Client: The target is a GIY-YIG nuclease family protein from a Dehalococcoidia bacterium: MAINKPWLRFTRENVEKAPDCQGIYEICSLTPEGKRLWRLGKVHNLRQRLITRLTDPPPPENCYFRYFEAGLSHDIDVLAGALFDSYTRPAREAWEEENKP

The starting nanobody, numbered sequentially along its chain, is: QVQLVESGGGSVQPGGSLRLSCVVSGYTFSINYVGWFRQVPGKGLEWVSGISRRRGRTYYADSVKGRFTISQDNAKNTVYLQMNSLKPEDTAMYYCAAFIFDPSGETLTVYWGKGTQVTVSS

The predicted pose of the binder on its target:
């Protein structure tokens, strides 16, 4: 798993504590059956992106999130690729095949 | 927004067949891939099968290859999972999920259906 951090409730209070730096993030909703991935991605500004994710479009109920801040020595594309593969390798491969020149 | 509704679940004997449907509504042209997942109570989600929207490329978990067939009818915004030669270990709640990558590939969004139960028992 690319993000080895505790899950936080997806609220404005917690999102505003995120750093103003590049990184990767994931957001899930918690159902009685378990977590369901809603969103993940890479970004140049974690706080700004996570604030946007609170409202547009509105998240599903009972969401949690986590992030990994990427320093200058990190390759954010490599980190994002590992995160995508941990959740949905066939979907990522399908998208890449359909969007290659 | 995307909404998914599964149907076609039920009870069958081992060796039987069922066809699941996943009707997708909303901003459907943005969907890149639809996957089927299943879950037994107390266990995690297991990926079963998927299909890419534009090229129709199909993907299967090893546990279902040769028995399950995924297909789509884009005119009806529906994805199908034909399940043949069903075994008791196929018993689970089955979910479809739509995967949307933004044009840059930097963000993935996933929408889930509520599931349909498949029970295989004597």
């Amino acid at each position: 798993m690319a993000i080895n951090k505790p899950w936080l409730r997806f609220t404005r209070e917690n999102v505003e504590k995120a750093p103003d730096c590049q990184g990767i993030y994931e957001i899930c909703s918690l159902t009685p059956e378990g977590k369901r991935l809603w969103r993940l991605g890479k970004v140049h500004n974690l706080r700004q992106r996570l604030i946007t994710r609170l409202t547009d479009p509105p998240p599903p109920e009972n969401c949690y999130f986590r992030y990994f801040e990427a320093g200058l020595s990190h390759d954010i594309d490599v980190l994002a690729g590992a995160l995508f593969d941990s959740y949905t390798r066939p979907a990522r491969e399908a998208w890449e095949e359909e969007n290659k020149p | 927004q995307v909404q998914l509704v599964e149907s076609g679940g039920g009870s069958v004997q081992p060796g039987g067949s069922l066809r699941l449907s996943c009707v997708v509504s909303g901003y459907t042209f943005s969907i890149n891939y639809v996957g089927w997942f299943r879950q037994v109570p107390g266990k995690g989600l297991e990926w079963v099968s998927g299909i890419s929207r534009r090229r129709g490329r199909t993907y299967y978990a090893d546990s279902v290859k040769g028995r399950f067939t995924i297909s789509q009818d884009n005119a009806k915004n529906t994805v199908y999972l034909q399940m043949n030669s069903l075994k008791p270990e196929d018993t689970a709640m089955y979910y479809c999920a739509a995967f949307i990558f933004d044009p840059s590939g930097e963000t993935l969004t996933v929408y889930w259906g509520k599931g349909t139960q498949v029970t295989v028992s004597s």

Consultant: Every structure and binding effect discussed here is computed rather than measured.

Client: What happens in the first trial, changing the binder's S to E at position 52 and V to Y at 110?

Consultant: Predicted affinity decreases sharply, and no reliable pose emerges. In CDR2, S52 hydrogen-bonds to target E98, which a glutamate might repel. In CDR3, V110 rests against target L37 and pairs its backbone with W38, where tyrosine may be too bulky.

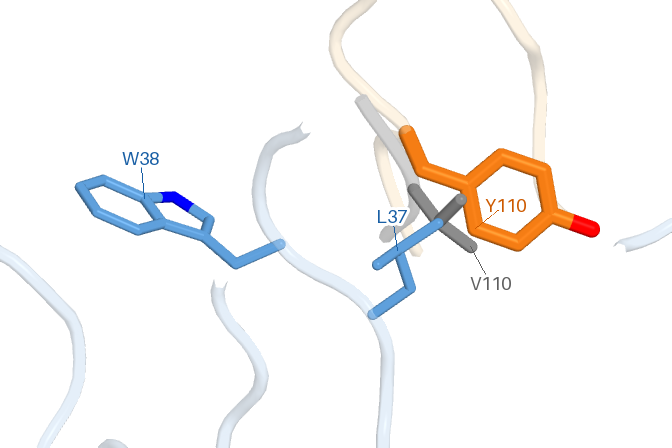
V to Y at position 110 near target L37 and W38, with the old side chain gray, the new orange and target residues blue. These views use one predicted model apiece and draw its polar contacts as dashes; a bond that most other predictions lack is treated as absent in the text.

Client: What about F to N at position 99, D to I at 102 and T to D at 109?

Consultant: These CDR3 changes are predicted to be very harmful, leaving the pose uncertain. In the reference, still the starting design, F99 lies against target T88 and A91, D102 grazes W95, and T109 hydrogen-bonds to R39. Replacing the nonpolar ring with a small amide is one plausible cause.

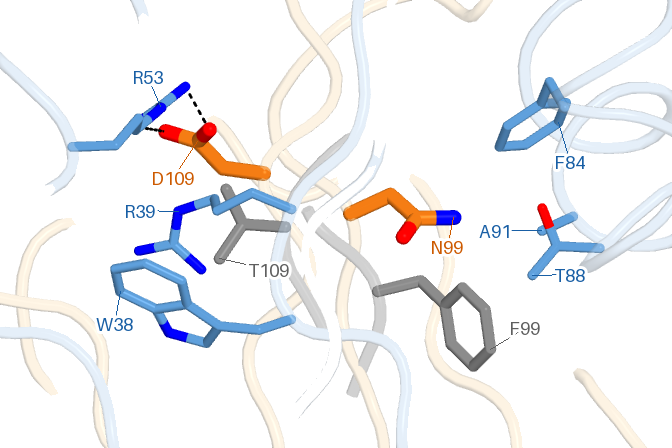
T to D at position 109 and F to N at 99, with target R39, T88 and A91.

Client: And R to F at position 53, with L to V at 108?

Consultant: The pair is predicted to be harmless, with no clear gain. Binder position 53 only brushes target E98 either way. Valine keeps leucine's packing and backbone hydrogen bond with target L40, suggesting that a smaller aliphatic side chain suffices.

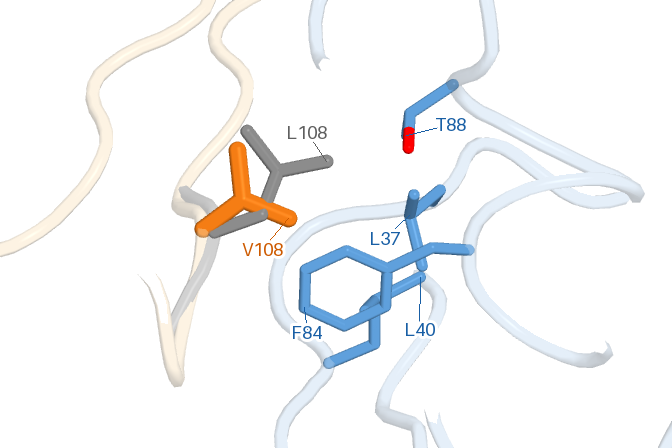
L to V at position 108, with target L37, L40, F84 and T88.

Client: How do N to D at position 32 and V to L at 110 fare?

Consultant: Predicted affinity is essentially unchanged. In CDR1, D32 leans on target W95 as asparagine does. L110 preserves the contact with target L37 and the backbone bond to W38, so a slightly longer nonpolar group seems to fit.

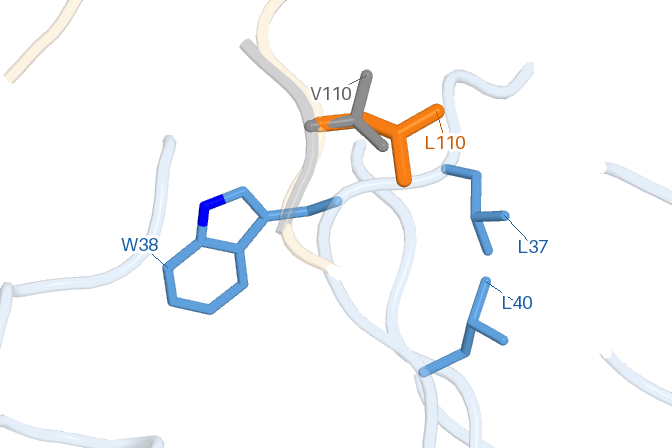
V to L at position 110, with target L37, W38 and L40.

Client: What of Y to R at position 33 and F to G at 99?

Consultant: They are predicted to destabilize the complex severely, with no dependable pose. The reference's Y33 covers target P90 and A91, while F99 covers T88 and A91. Losing both rings probably strips this helical surface of its nonpolar partners.

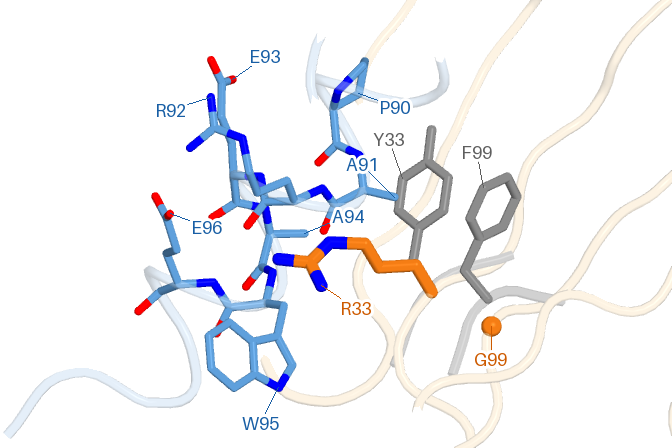
Y to R at position 33 and F to G at 99, laid onto the reference pose near target P90, A91 and A94.

Client: Suppose we change F to Y at position 101, S to F at 104 and L to F at 108?

Consultant: That is predicted to impair binding. F101 nestles among target F84, A91, R92 and W95, but tyrosine retains only W95. F108 keeps the backbone bond to target L40 and takes up the other three contacts, so the rings may compete for space. Position 104 loses its faint touch on target W95.

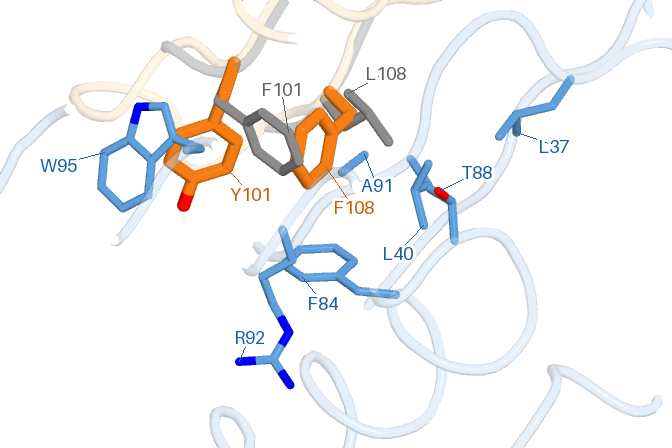
L to F at position 108 and F to Y at 101, with target L40, F84, A91, R92 and W95.

Client: What about S to T at position 52 and Y to G at 59?

Consultant: Together they are predicted to be harmless. Threonine keeps a hydroxyl for bonding to target E98 and adds packing against A94. Glycine gives up tyrosine's contacts with target P90 and A94, so that ring appears dispensable, at least alongside T52.

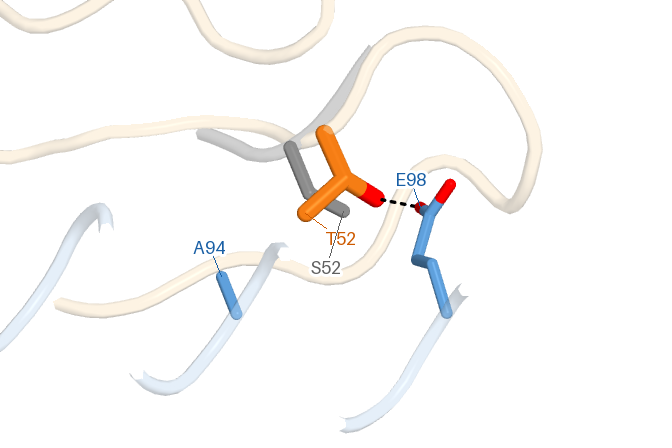
S to T at position 52, with target A94 and E98.

Client: And R to K at position 54, R to N at 55 and L to Y at 108?

Consultant: Predicted affinity increases, and this becomes the reference. Y108 keeps the contacts with target L40 and reaches F84, plausibly extending the nonpolar packing. Positions 54 and 55 let go of target E98, and 55 also of E97. The pose shifts, taking binder Y33 from target P90 and A91 to T88, so no single change can take the credit.

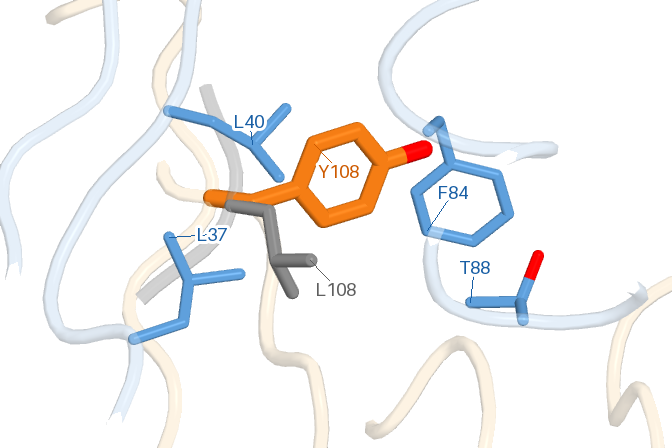
L to Y at position 108, with target L37, L40, F84 and T88.

Client: From there, what about Y to L at position 33, E to H at 106 and V to Q at 110?

Consultant: The set is predicted to be very harmful, and its placement is unreliable. The reference's Y33 touches target F84 and hydrogen-bonds to T88's backbone, a bond leucine's side chain cannot make. E106 lies against target K42, and V110 against L37 and W38, whose nonpolar surfaces may suit glutamine poorly.

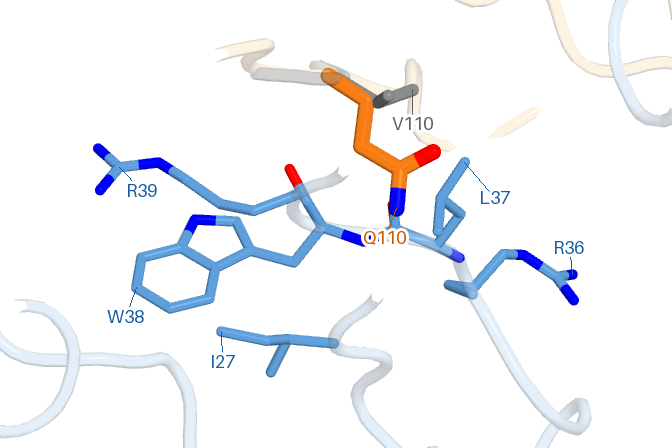
V to Q at position 110, laid onto the reference pose near target L37 and W38.

Client: How about Y to R at position 33, E to R at 106 and T to V at 109?

Consultant: Binding is predicted to be greatly impaired, with no trustworthy pose. Arginine replaces the ring against target F84 and T88, and R106 may bring like charges together at target K42. Valine lacks the hydroxyl that T109 can offer target R39.

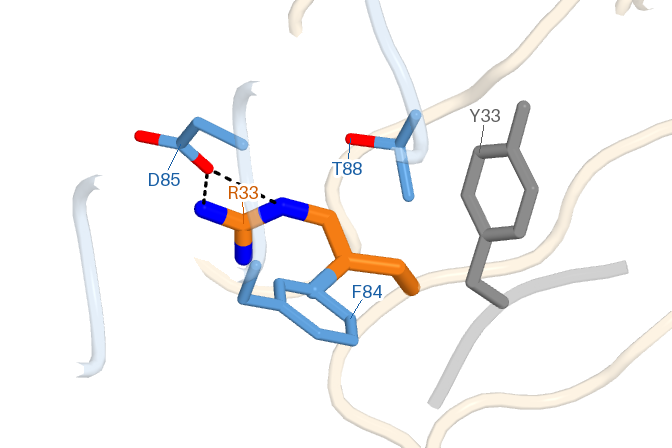
Y to R at position 33, with target F84, D85 and T88.

Client: What follows from F to D at position 99 and Y to H at 108?

Consultant: Predicted affinity decreases steeply, and the pose is unresolved. The reference's F99 sits among target L37, F84, Y87 and T88, where burying a carboxylate would probably be costly. Histidine is also smaller and more polar than the tyrosine against target L40 and F84.

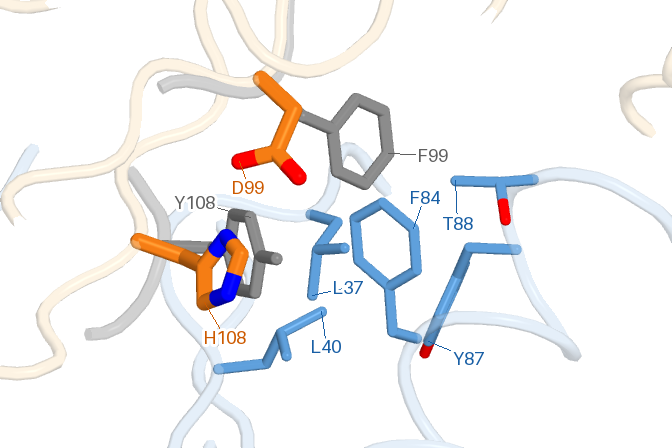
Y to H at position 108 and F to D at 99, laid onto the reference pose near target L37, L40, F84 and Y87.

Client: And F to L at position 99, T to V at 107 and Y to I at 108?

Consultant: These are predicted to destabilize the complex greatly, and the binder adopts a different pose. L99 merely skims target T88 and A91, perhaps filling the space less well than the ring. V107 loses threonine's hydrogen bonds to target Y25, R49 and R53. I108 holds target L40 but trades F84 for T88.

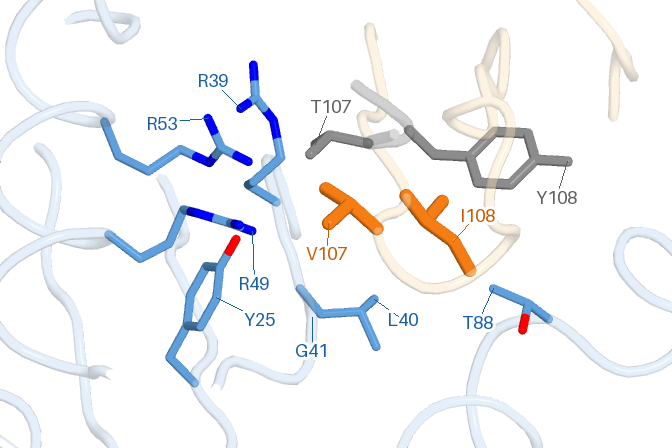
T to V at position 107 and Y to I at 108, with the old binder laid onto the new pose near target Y25, L40, R49 and R53.

Client: What about Y to R at positions 33 and 59, with E to T at 106?

Consultant: A large decrease in affinity is predicted, without a credible pose. Y33 again gives way to a charge. The reference's Y59 rests on target R89, which arginine could repel, and threonine removes the negative charge beside target K42.

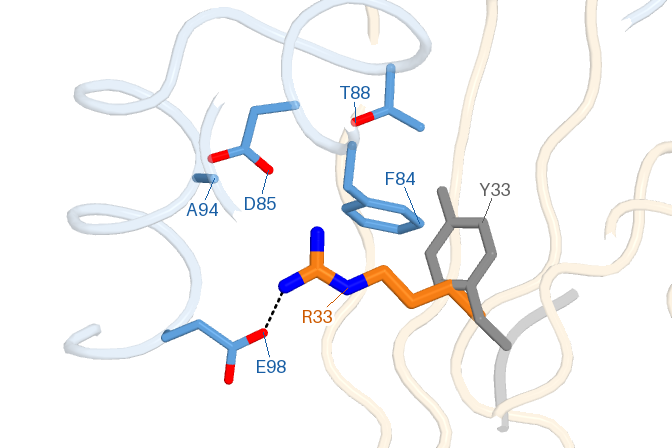
Y to R at position 33, with target F84, D85 and T88.

Client: How do Y to L at position 33 and V to I at 110 compare?

Consultant: They are predicted to be very harmful. I110 keeps valine's contacts with target L37 and W38, whereas L33 leaves F84 and T88 for P90. As the pose shifts, binder F99 loses target L37 and F84. Losing the tyrosine looks the likelier cause.

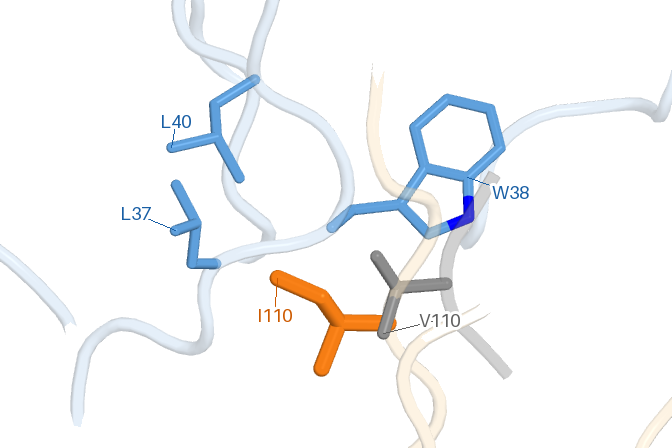
V to I at position 110, with target L37, W38 and L40.

Client: What about T to A at position 107 and Y to L at 108?

Consultant: This is predicted to improve binding, and it becomes the reference. Alanine gives up the hydrogen bonds to target Y25, R49 and R53, while the restored leucine holds L40 but releases F84. The pose shifts, returning binder Y33 to target P90 and A91, and binder N32 to W95. The local losses do not explain the gain, though the overall fit might.

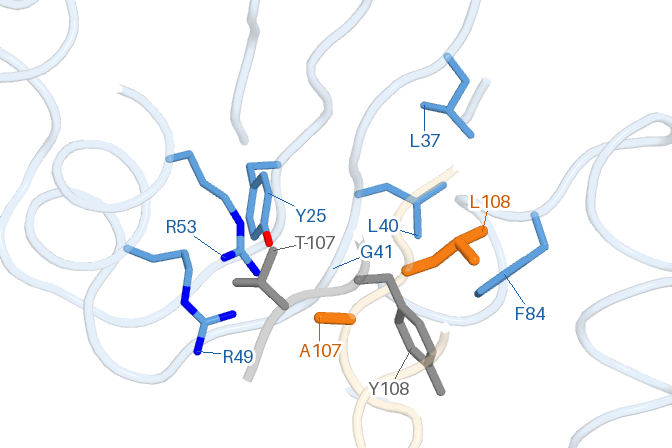
T to A at position 107 and Y to L at 108, with target Y25, L40, R49, R53 and F84.

Client: From that design, what of F to L at position 99 and L to F at 108?

Consultant: Predicted affinity decreases greatly. L99 still meets target T88 and A91, and F108 adds L37, F84 and T88 to its hold on L40. However, binder framework residues F37 and L45 lose target Y87, which may outweigh the added packing.

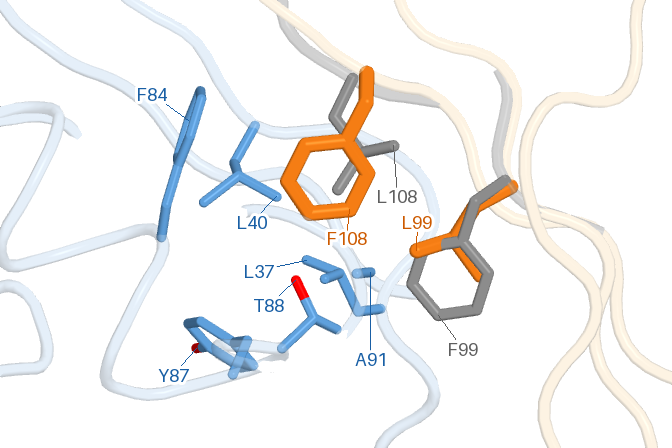
L to F at position 108 and F to L at 99, with target L40, F84, Y87, T88 and A91.

Client: And P to V at position 103, with Y to D at 111?

Consultant: The pair is predicted to destabilize the complex substantially. Position 103 hardly reaches target W95 either way. D111 swaps light contact with target W38 and P57 for a salt bridge to R39. That apparently fails to compensate as binder F37 loses target Y87 and binder Q39 loses its hydrogen bond to target R36.

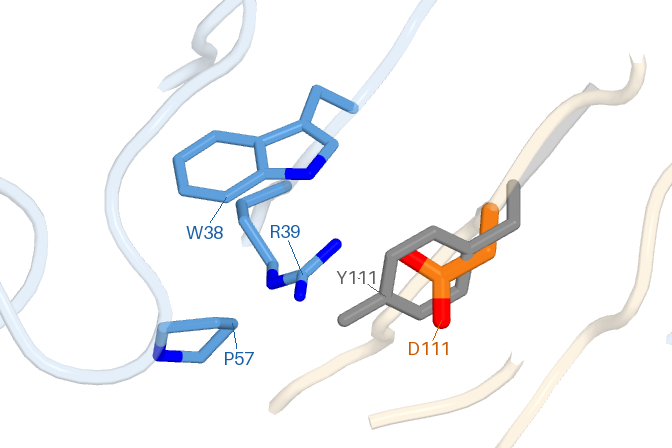
Y to D at position 111, with target W38, R39 and P57.

Client: What about Y to L at position 33, K to R at 54 and R to K at 57?

Consultant: These are predicted to impair binding severely. L33 keeps target P90 and A91 but misses A94. R54 forms a salt bridge with target E98 in place of a backbone hydrogen bond, while K57 loses the bridge to E97. Preserving charge does not guarantee preserving a contact.

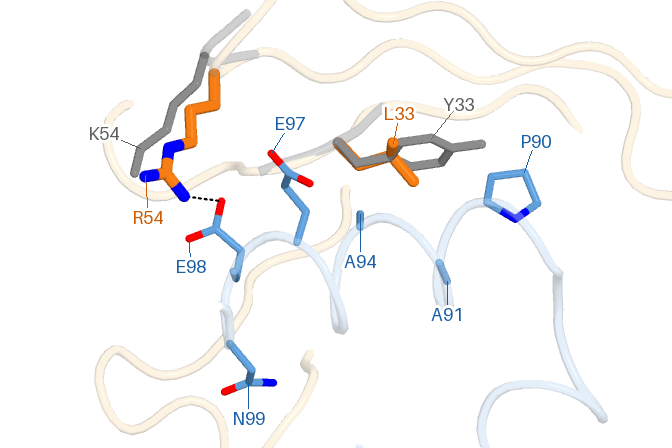
Y to L at position 33 and K to R at 54, with target P90, A91, A94, E97 and E98.

Client: And Y to I at position 33, with Y to F at 59?

Consultant: They are predicted to be very harmful. I33 keeps target A91 and A94 but loses P90, F59 moves from A94 to P90, and the framework loses target Y87. Since glycine is tolerated at 59 in an earlier trial, position 33 is the stronger suspect.

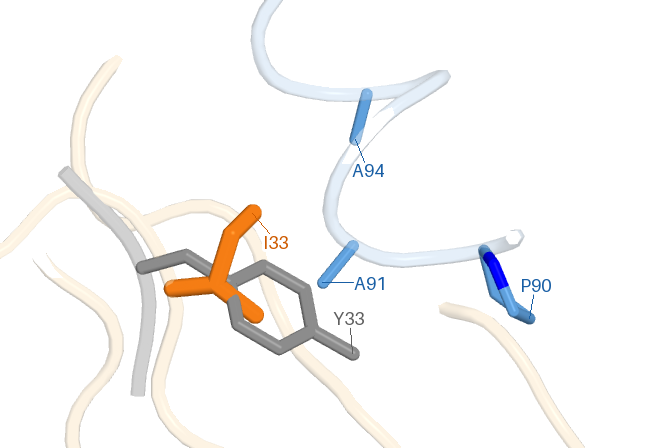
Y to I at position 33, with target P90, A91 and A94.

Client: Which design is best overall?

Consultant: It carries R to K at position 54, R to N at 55 and T to A at 107. Its modelled interface is confident, and its predicted affinity is far above the start's: QVQLVESGGGSVQPGGSLRLSCVVSGYTFSINYVGWFRQVPGKGLEWVSGISRKNGRTYYADSVKGRFTISQDNAKNTVYLQMNSLKPEDTAMYYCAAFIFDPSGEALTVYWGKGTQVTVSS

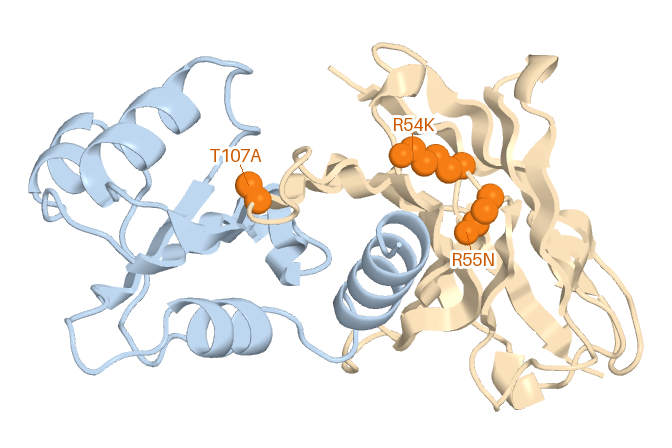
The final complex, with the target pale blue, the binder pale orange and side chains that differ from the start as orange spheres.

Client: What does this target want from a binder?

Consultant: The predictions favor aromatic binder residues against the target's helical surface: Y33 on P90, A91 and A94, F99 on T88 and A91, and F101 among F84, A91, R92 and W95. Every trial replacing one of them lowers predicted affinity, although always alongside other changes.

They also favor backbone pairing of binder E106, L108 and V110 with target K42, L40 and W38. Medium or small aliphatic side chains suit 108 and 110, tyrosine can work at 108, and alanine suffices at 107. Binder E106 and R57 supply opposite charges for target K42 and E97, while a small hydroxyl-bearing residue at 52 suits target E98. In the best design, the framework also contacts target R36 and Y87.

The predictions argue against charged or aliphatic replacements at 33 and 99, phenylalanine at 108, bulky or polar groups at 110, and like charges facing target E98 or K42. They favor preserving the whole interface over adding one attractive contact.